# Single swaps in an antibody Fv against NADPH-dependent 7-cyano-7-deazaguanine reductase

The target is bacterial NADPH-dependent 7-cyano-7-deazaguanine reductase.

Target sequence: MDIETFPNPNPERNYTIQHIQEEFTSTCPMTGHPDYATVVFSYAPDQICIELKSMKLYLHSYRNKGIFFEAATNKIFEDLYAATKPRWARLETIWRGRGGIRSNVVVEDQQEGYMGPETEPFAG

Starting Fv, numbered sequentially along each chain: VH: QVQLVQSGAEVKKPGSSVKVSCKASGYTFTDYSIEWVRQAPGQGLEWMGIILPEDGVADYNQRFKGRVTITADESTSTAYMELSSLRSEDTAVYYCARPESDSVPGLGLWGQGTLVTVSS VL: DIVMTQTPLSLSVTPGQPASISCRSSQSLDDKYFPTQVHWYLQKPGQSPQLLIYEASKRLSGVPDRFSGSGSGTDFTLKISRVEAEDVGVYYCMQVEHLLPTFGQGTKLEIK

Co-folded model of the target and the binder:
């Protein structure tokens, strides 16, 4: 899926954006059973912002595909990071519990020399 | 019975539009995407686009972007594909399809196909 | 766009004999994270396509075990160990690994 973007309206400002998808699903590569997660993508935009309908289609493309939690989180992050080329970004996936274990996976990266966001979005 | 039932065959003139329906039954319509695939006579399969019925988000093969519109009506459990500015090379059987299940990614459930003939 | 090239385009097989259909992609379909998203379909005469193999090698429930899929990178193969009369039709490979899903041009299987 192509991830569509649009120009950041305020590229001079250090601000943060958070997008939350509460209905993410993929399948367990070992069993084929559905796994469910909340996906939280936070970023400080540089020149480009993500277009939300394309992000939803992108995340939907994981449905019915076997992928480990760690792999899904890293792949989503890599794709969104490459598409937006942000000053800073963080992806957190919060997986529905299975067999008494719950899993949260976090991936974060930033441009060299970026001092960090002035605000931290609340993941809700 | 889980099934996708499409509208009947159509004969169209060049430059006109066609709208094909795909009615889902036997499952929760919003649980699965609907994809559209066409097949020209004696030719192979060509993917056209996808819709997520729950919120109406769609995406298209760039070859058809600008001419194709895919929509869904949740209240009637029906997806639609509209192709405008028809040409003779748009003569084809048009299929709707959805994934086999929550755990199998391939297109396992197909409509019966709708022949669209474009002739002057 | 990724081009999927099938060989042969036509295949005539004596019942009970094996058949092999090749599908080659114009670029690698390997993915660091996902299993290979190559699927195989059969379109019997006058019917809609039906899914046989998903993710290169996984048989859909209800598909006879004489069907098998394999491959990685750019080369994928569908094999039928013993062809039966009900196997007649056109076989398609499909990739969904990259943004635009694409099909091979099809392989027609006939019984001698």

All structures and effects described here come from computational prediction, and none has been confirmed by experiment.

## 1. VH L52D

What happens when Leu52 in CDR-H2 becomes a charged aspartate? The modelled interface deteriorates sharply, and the starting design remains the template for the next swap.

VH Leu52 lies against Lys56, Leu57 and His60 on a target helix. Aspartate is similar in size but costly to shield from water, so it probably cannot replace that nonpolar packing. The variant cannot be placed reliably on the target, which leaves its own contacts unknown.

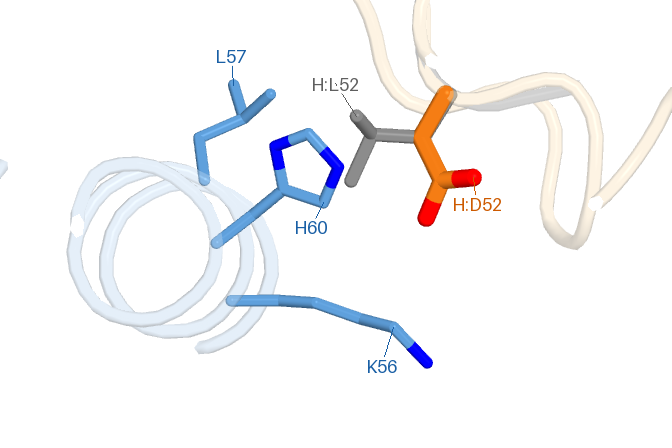
VH L52D laid onto the starting pose near target Lys56, Leu57 and His60, with the old side chain gray, the new one orange and target residues blue. Throughout, dashed lines are the polar contacts of just the one model drawn; the description keeps to bonds found in a majority of the models.

## 2. VL L100R

Does it matter if Leu100 in CDR-L3 gives way to arginine? The predicted effect is positive, and this variant becomes the template.

Neither side chain holds a steady contact with the target in this comparison, although the neighboring VL Leu99 gains packing against target Leu57. The benefit may therefore be indirect, arising from how the loop settles.

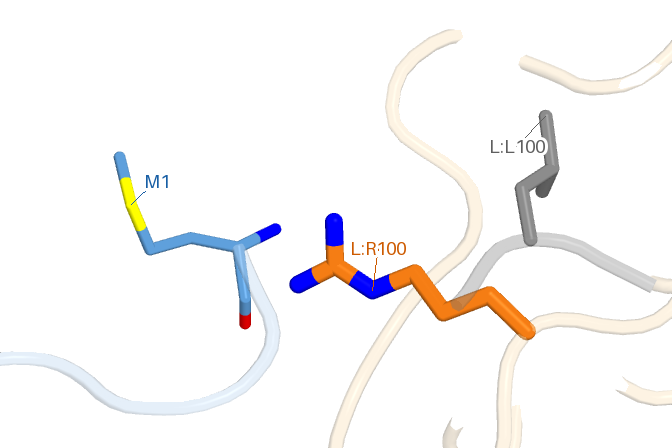
VL L100R, shown with target Met1.

## 3. VH P105H

How does CDR-H3 respond to histidine in place of Pro105? The swap is predicted to be severely damaging, so proline stays.

VH Pro105 only grazes target Asn64, and the variant has no dependable binding geometry to inspect. So small a contact hardly explains the loss. Proline restricts the backbone and may hold the loop in shape, or the larger histidine may simply not fit.

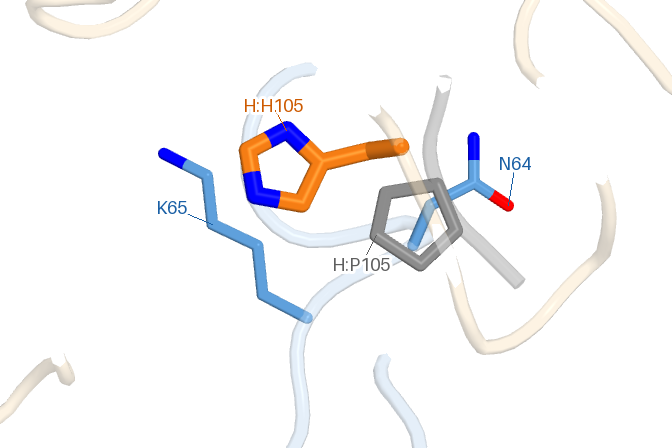
VH P105H beside target Asn64 and Lys65.

## 4. VH S103T

What does one extra methyl group do, as Ser103 in CDR-H3 becomes threonine? The modelled interface is about as good as before, and the template keeps serine.

Serine rests against target Gly32, whereas threonine rests against target Thr27. One small contact replaces another, apparently an even trade.

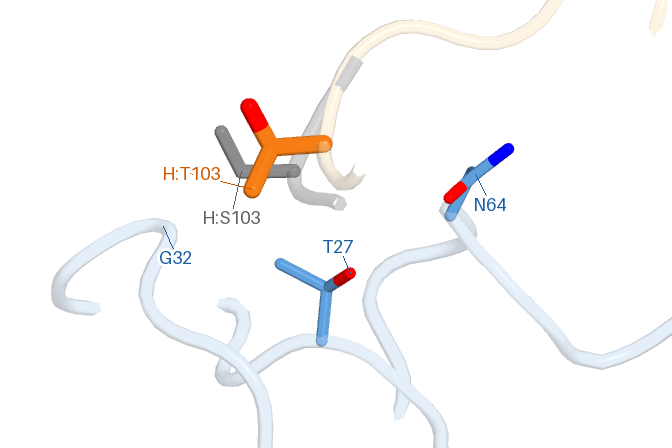
VH S103T with target Thr27, Gly32 and Asn64.

## 5. VL D31S

Suppose Asp31 in CDR-L1 becomes a neutral serine: what follows? The swap is predicted to be tolerated, with no clear gain, and is not kept.

The salt bridge from VL Asp31 to target Lys75 disappears, and serine finds no lasting partner. Also lost are the VL Lys32 bridge to target Glu78, VL Tyr33 packing on target Asn74, and a backbone hydrogen bond from VH Asp31 to target Arg63. These losses do not explain the neutral result, though exposed polar contacts often contribute little because water competes for them.

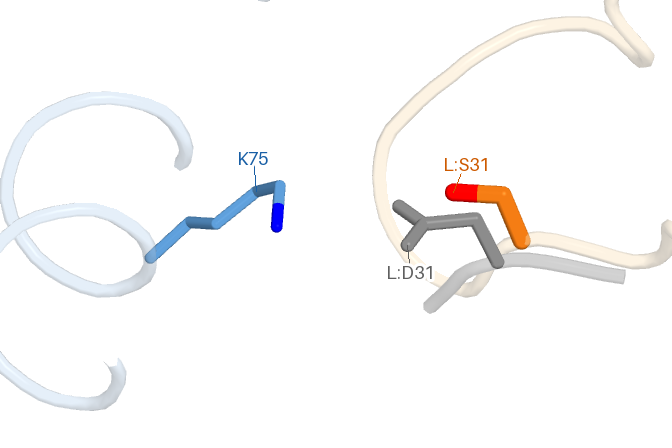
VL D31S next to target Lys75.

## 6. VL F34L

Which suits position 34 of CDR-L1, the existing phenylalanine or a smaller leucine? Leucine is superior by the score and joins VL Arg100 in the template.

Both side chains nestle among target Tyr62, Lys65, Ile67 and Lys75, where the lysines' carbon chains can add nonpolar surface. Elsewhere, VL Asp31 gains packing on target Lys75, VL Lys32 loses its bridge to target Glu78, and VH Asp59 comes near the like-charged target Glu4. These mixed changes give no clear cause, but a branched side chain may fit the patch more comfortably than a flat ring.

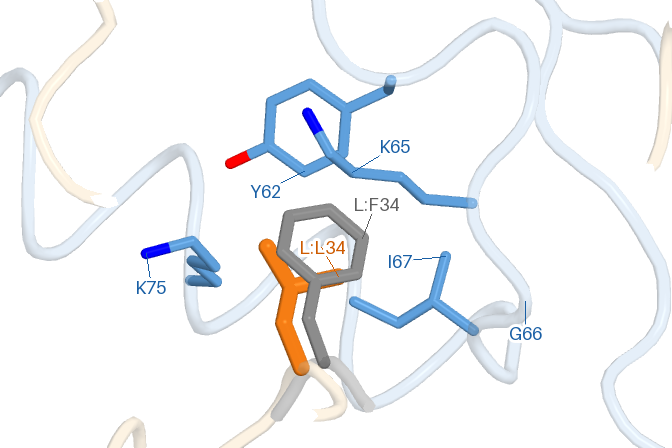
VL F34L among target Tyr62, Lys65, Gly66, Ile67 and Lys75.

## 7. VL L99R

What comes of putting arginine in place of Leu99 in CDR-L3? The predicted effect is neutral, and the template is unchanged.

In the current template, VL Leu99 leans on target Met1. Arginine instead hydrogen-bonds to the backbone of target Asp2 and lies against Asp2 and Leu57. The cost of partly burying a flexible, charged side chain may cancel what these contacts offer.

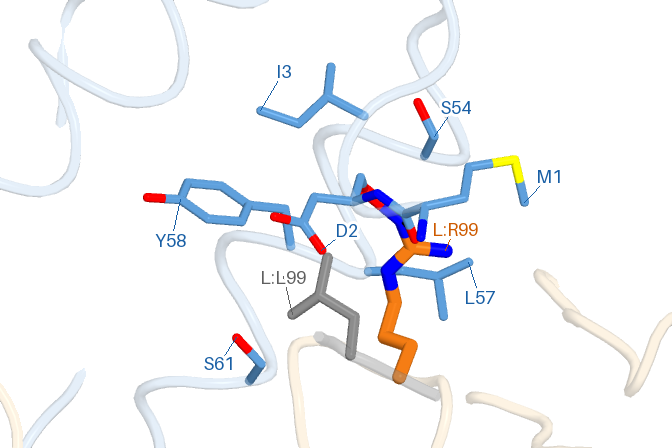
VL L99R with target residues including Met1, Asp2 and Leu57.

## 8. VL Y33M

How does the design fare with methionine replacing Tyr33 in CDR-L1? This swap is computed to be unfavorable, and tyrosine is retained.

VL Tyr33 spans Ala71, Asn74, Lys75 and Glu78 along a target helix and hydrogen-bonds to Glu78. Methionine keeps only Ala71 and Lys75, which suggests that the broad ring, its hydroxyl or both matter. A salt bridge that the template now makes between VL Arg100 and target Glu4 also goes. VL Pro35 gains packing on target Gly66 and VH Asp59 no longer sits close to target Glu4, but this evidently does not compensate.

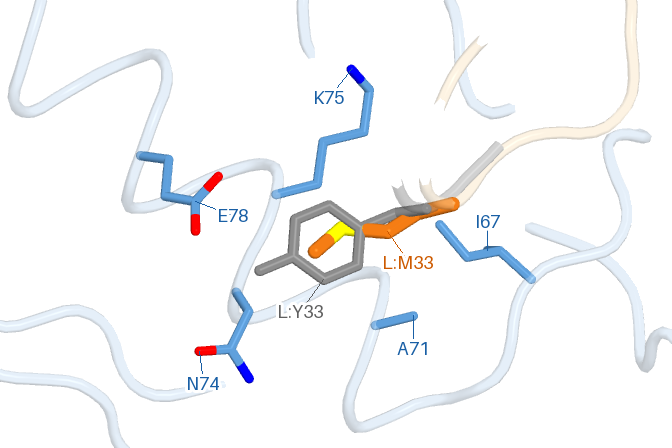
VL Y33M alongside target Ile67, Ala71, Asn74, Lys75 and Glu78.

## 9. VH D102Y

What if Asp102 in CDR-H3 trades its charge for a tyrosine ring? The variant is level with the template by the score and is set aside.

Aspartate merely brushes target Thr27, Arg63 and Asn64. Tyrosine does the same and adds a glancing touch on target Lys65, so its larger surface seems to find nowhere to settle.

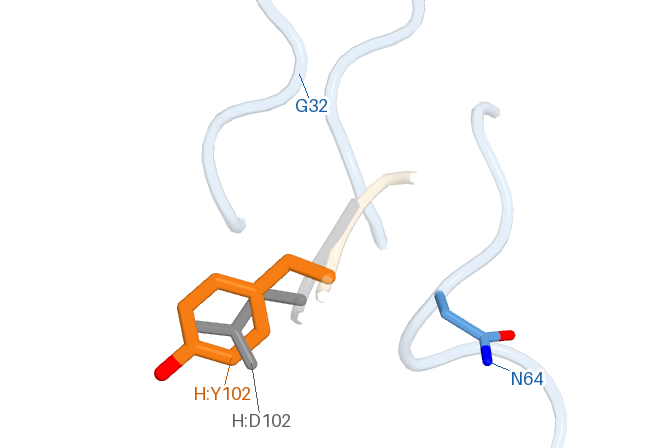
VH D102Y, shown with target Gly32 and Asn64.

## 10. VH E54D

Does shortening Glu54 in CDR-H2 to aspartate make a difference? The modelled interface neither improves nor deteriorates appreciably, so glutamate stays.

Aspartate gains a salt bridge to target Lys56, and VH Asp59 is no longer close to target Glu4. Yet either acid at position 54 sits near the negative target Glu23. That repulsion presumably persists, and the new bridge appears to add little.

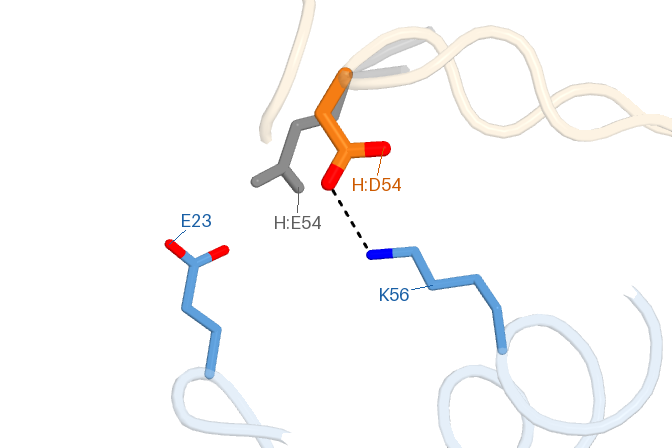
VH E54D near target Glu23 and Lys56.

## 11. VL K32R

How does arginine compare with Lys32 in CDR-L1? The two are computed to be about equally favorable, and the template keeps lysine.

Each makes only marginal contact with target Glu78. Arginine can pair well with a carboxylate, but it forms no steady bridge here.

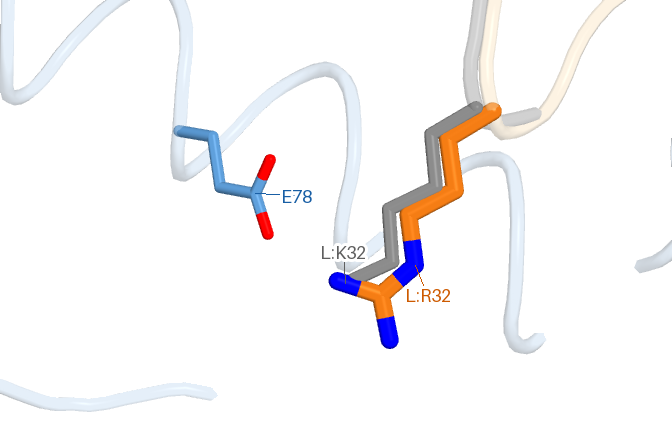
VL K32R beside target Glu78.

## 12. VH V104W

What is the effect of enlarging Val104 in CDR-H3 to tryptophan? The predicted effect is negative, and valine remains.

Both residues just skim target Asn64, so the large ring adds no real packing. The adjacent VH Ser103 even gains a hydrogen bond to the backbone of target Gly32. The contacts do not account for the decline; the extra bulk may strain the loop.

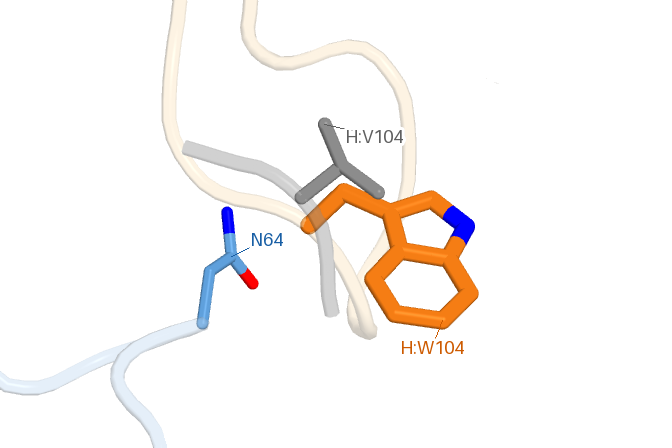
VH V104W next to target Asn64.

## 13. VH S103D

Does a negative charge change matters when aspartate replaces Ser103 in CDR-H3? It is predicted to be tolerated without benefit, and serine stays.

Aspartate sits against target Gly32 just as serine does, while VH Asp31 loses its backbone hydrogen bond to target Arg63. Since threonine is also neutral in effect, this position seems indifferent among the small polar residues tried.

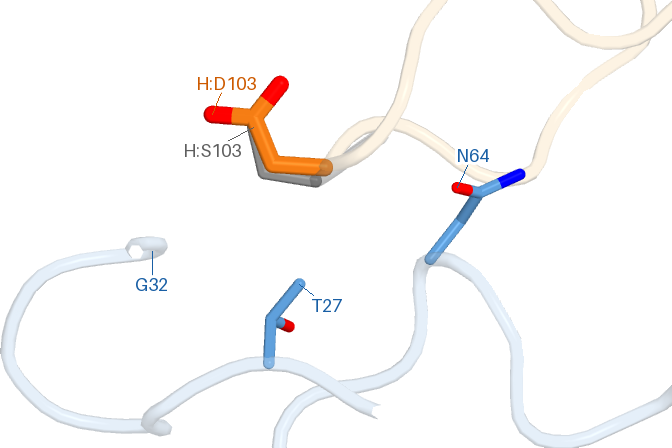
VH S103D with target Thr27, Gly32 and Asn64.

## 14. VH D102E

And if Asp102 in CDR-H3 is lengthened to glutamate? The modelled interface holds steady, and the swap is not carried forward.

Glutamate keeps the faint contacts with target Thr27, Arg63 and Asn64 and adds an equally faint one with target Pro34. Together with the tyrosine variant, this suggests a peripheral position.

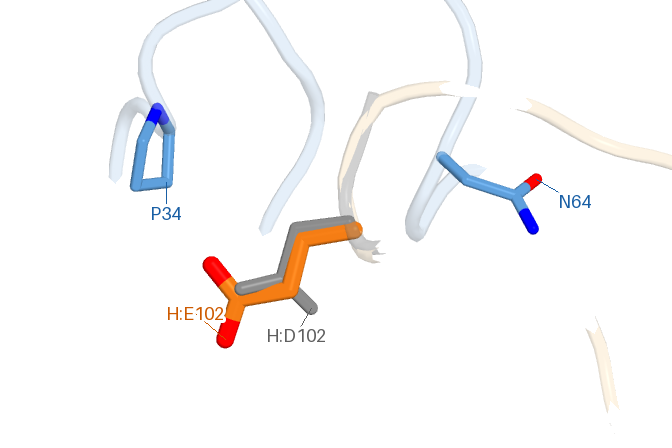
VH D102E near target Pro34 and Asn64.

## 15. VL L99Y

What does tyrosine do in place of Leu99 in CDR-L3? The modelled interface improves, and the swap enters the template.

Where leucine meets target Met1, tyrosine packs against target Leu57 and Tyr58 and hydrogen-bonds to target Ser54 and the backbone of Asp2. Its neighbor VL His98 gains packing on target Asp2 and a hydrogen bond to target Asp79, while VH Ser103 loses contact with target Gly32. Arginine at position 99 also reaches Asp2 and Leu57 without any gain, so the advantage plausibly comes from an uncharged ring that engages Ser54 and Tyr58 as well, perhaps helped by VL His98.

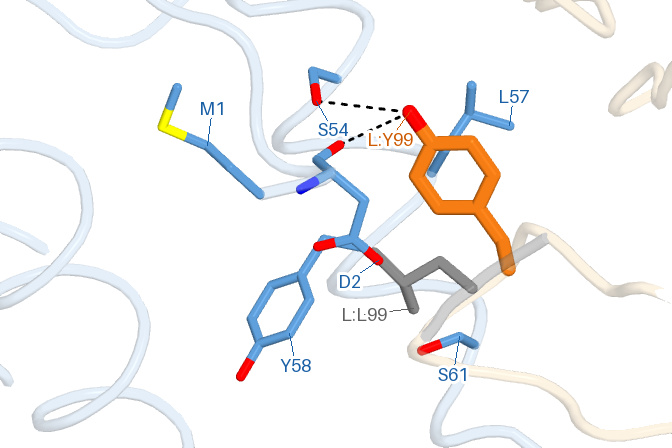
VL L99Y among target Met1, Asp2, Ser54, Leu57, Tyr58 and Ser61.

## What the predictions favor

The best design carries VL F34L/L99Y/L100R and is far superior to the start by the score, with a confidently predicted interface.

Its sequence: VH: QVQLVQSGAEVKKPGSSVKVSCKASGYTFTDYSIEWVRQAPGQGLEWMGIILPEDGVADYNQRFKGRVTITADESTSTAYMELSSLRSEDTAVYYCARPESDSVPGLGLWGQGTLVTVSS VL: DIVMTQTPLSLSVTPGQPASISCRSSQSLDDKYLPTQVHWYLQKPGQSPQLLIYEASKRLSGVPDRFSGSGSGTDFTLKISRVEAEDVGVYYCMQVEHYRPTFGQGTKLEIK

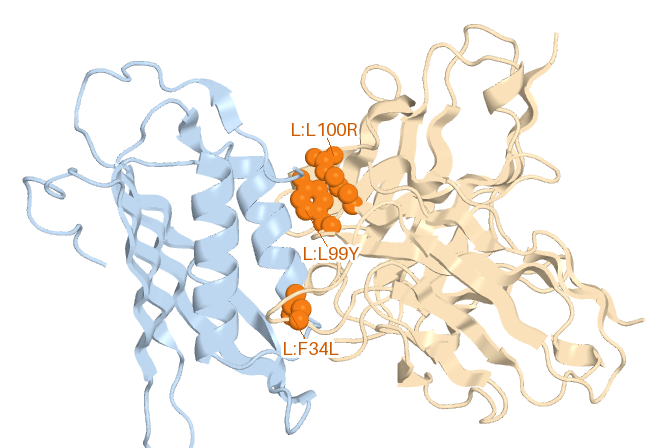
The whole final complex, with the target pale blue, the binder pale orange and side chains that differ from the start as orange spheres.

On VH, the predictions favor nonpolar packing against the target helix around Lys56 and Leu57, supplied by Leu52 and Val57. In the final model, VH Asp31, Asp55 and Asp59 pair with target Arg63, Lys56 and Lys53, respectively, though no swap tests those acids or Val57.

On VL, they favor tyrosine at 33 and 99, where it combines helix packing with hydrogen bonds, and leucine over phenylalanine at 34, beside target Ile67. Arginine is preferred to leucine at 100 and bridges to target Glu4 in the final model, although its benefit appears before that bridge does.

The swaps tried at VH 54, 102 and 103 and VL 31 and 32 make little difference, even when a salt bridge comes or goes. The predictions argue most strongly against aspartate at VH 52 and histidine in place of VH Pro105, and also against tryptophan at VH 104 and methionine at VL 33.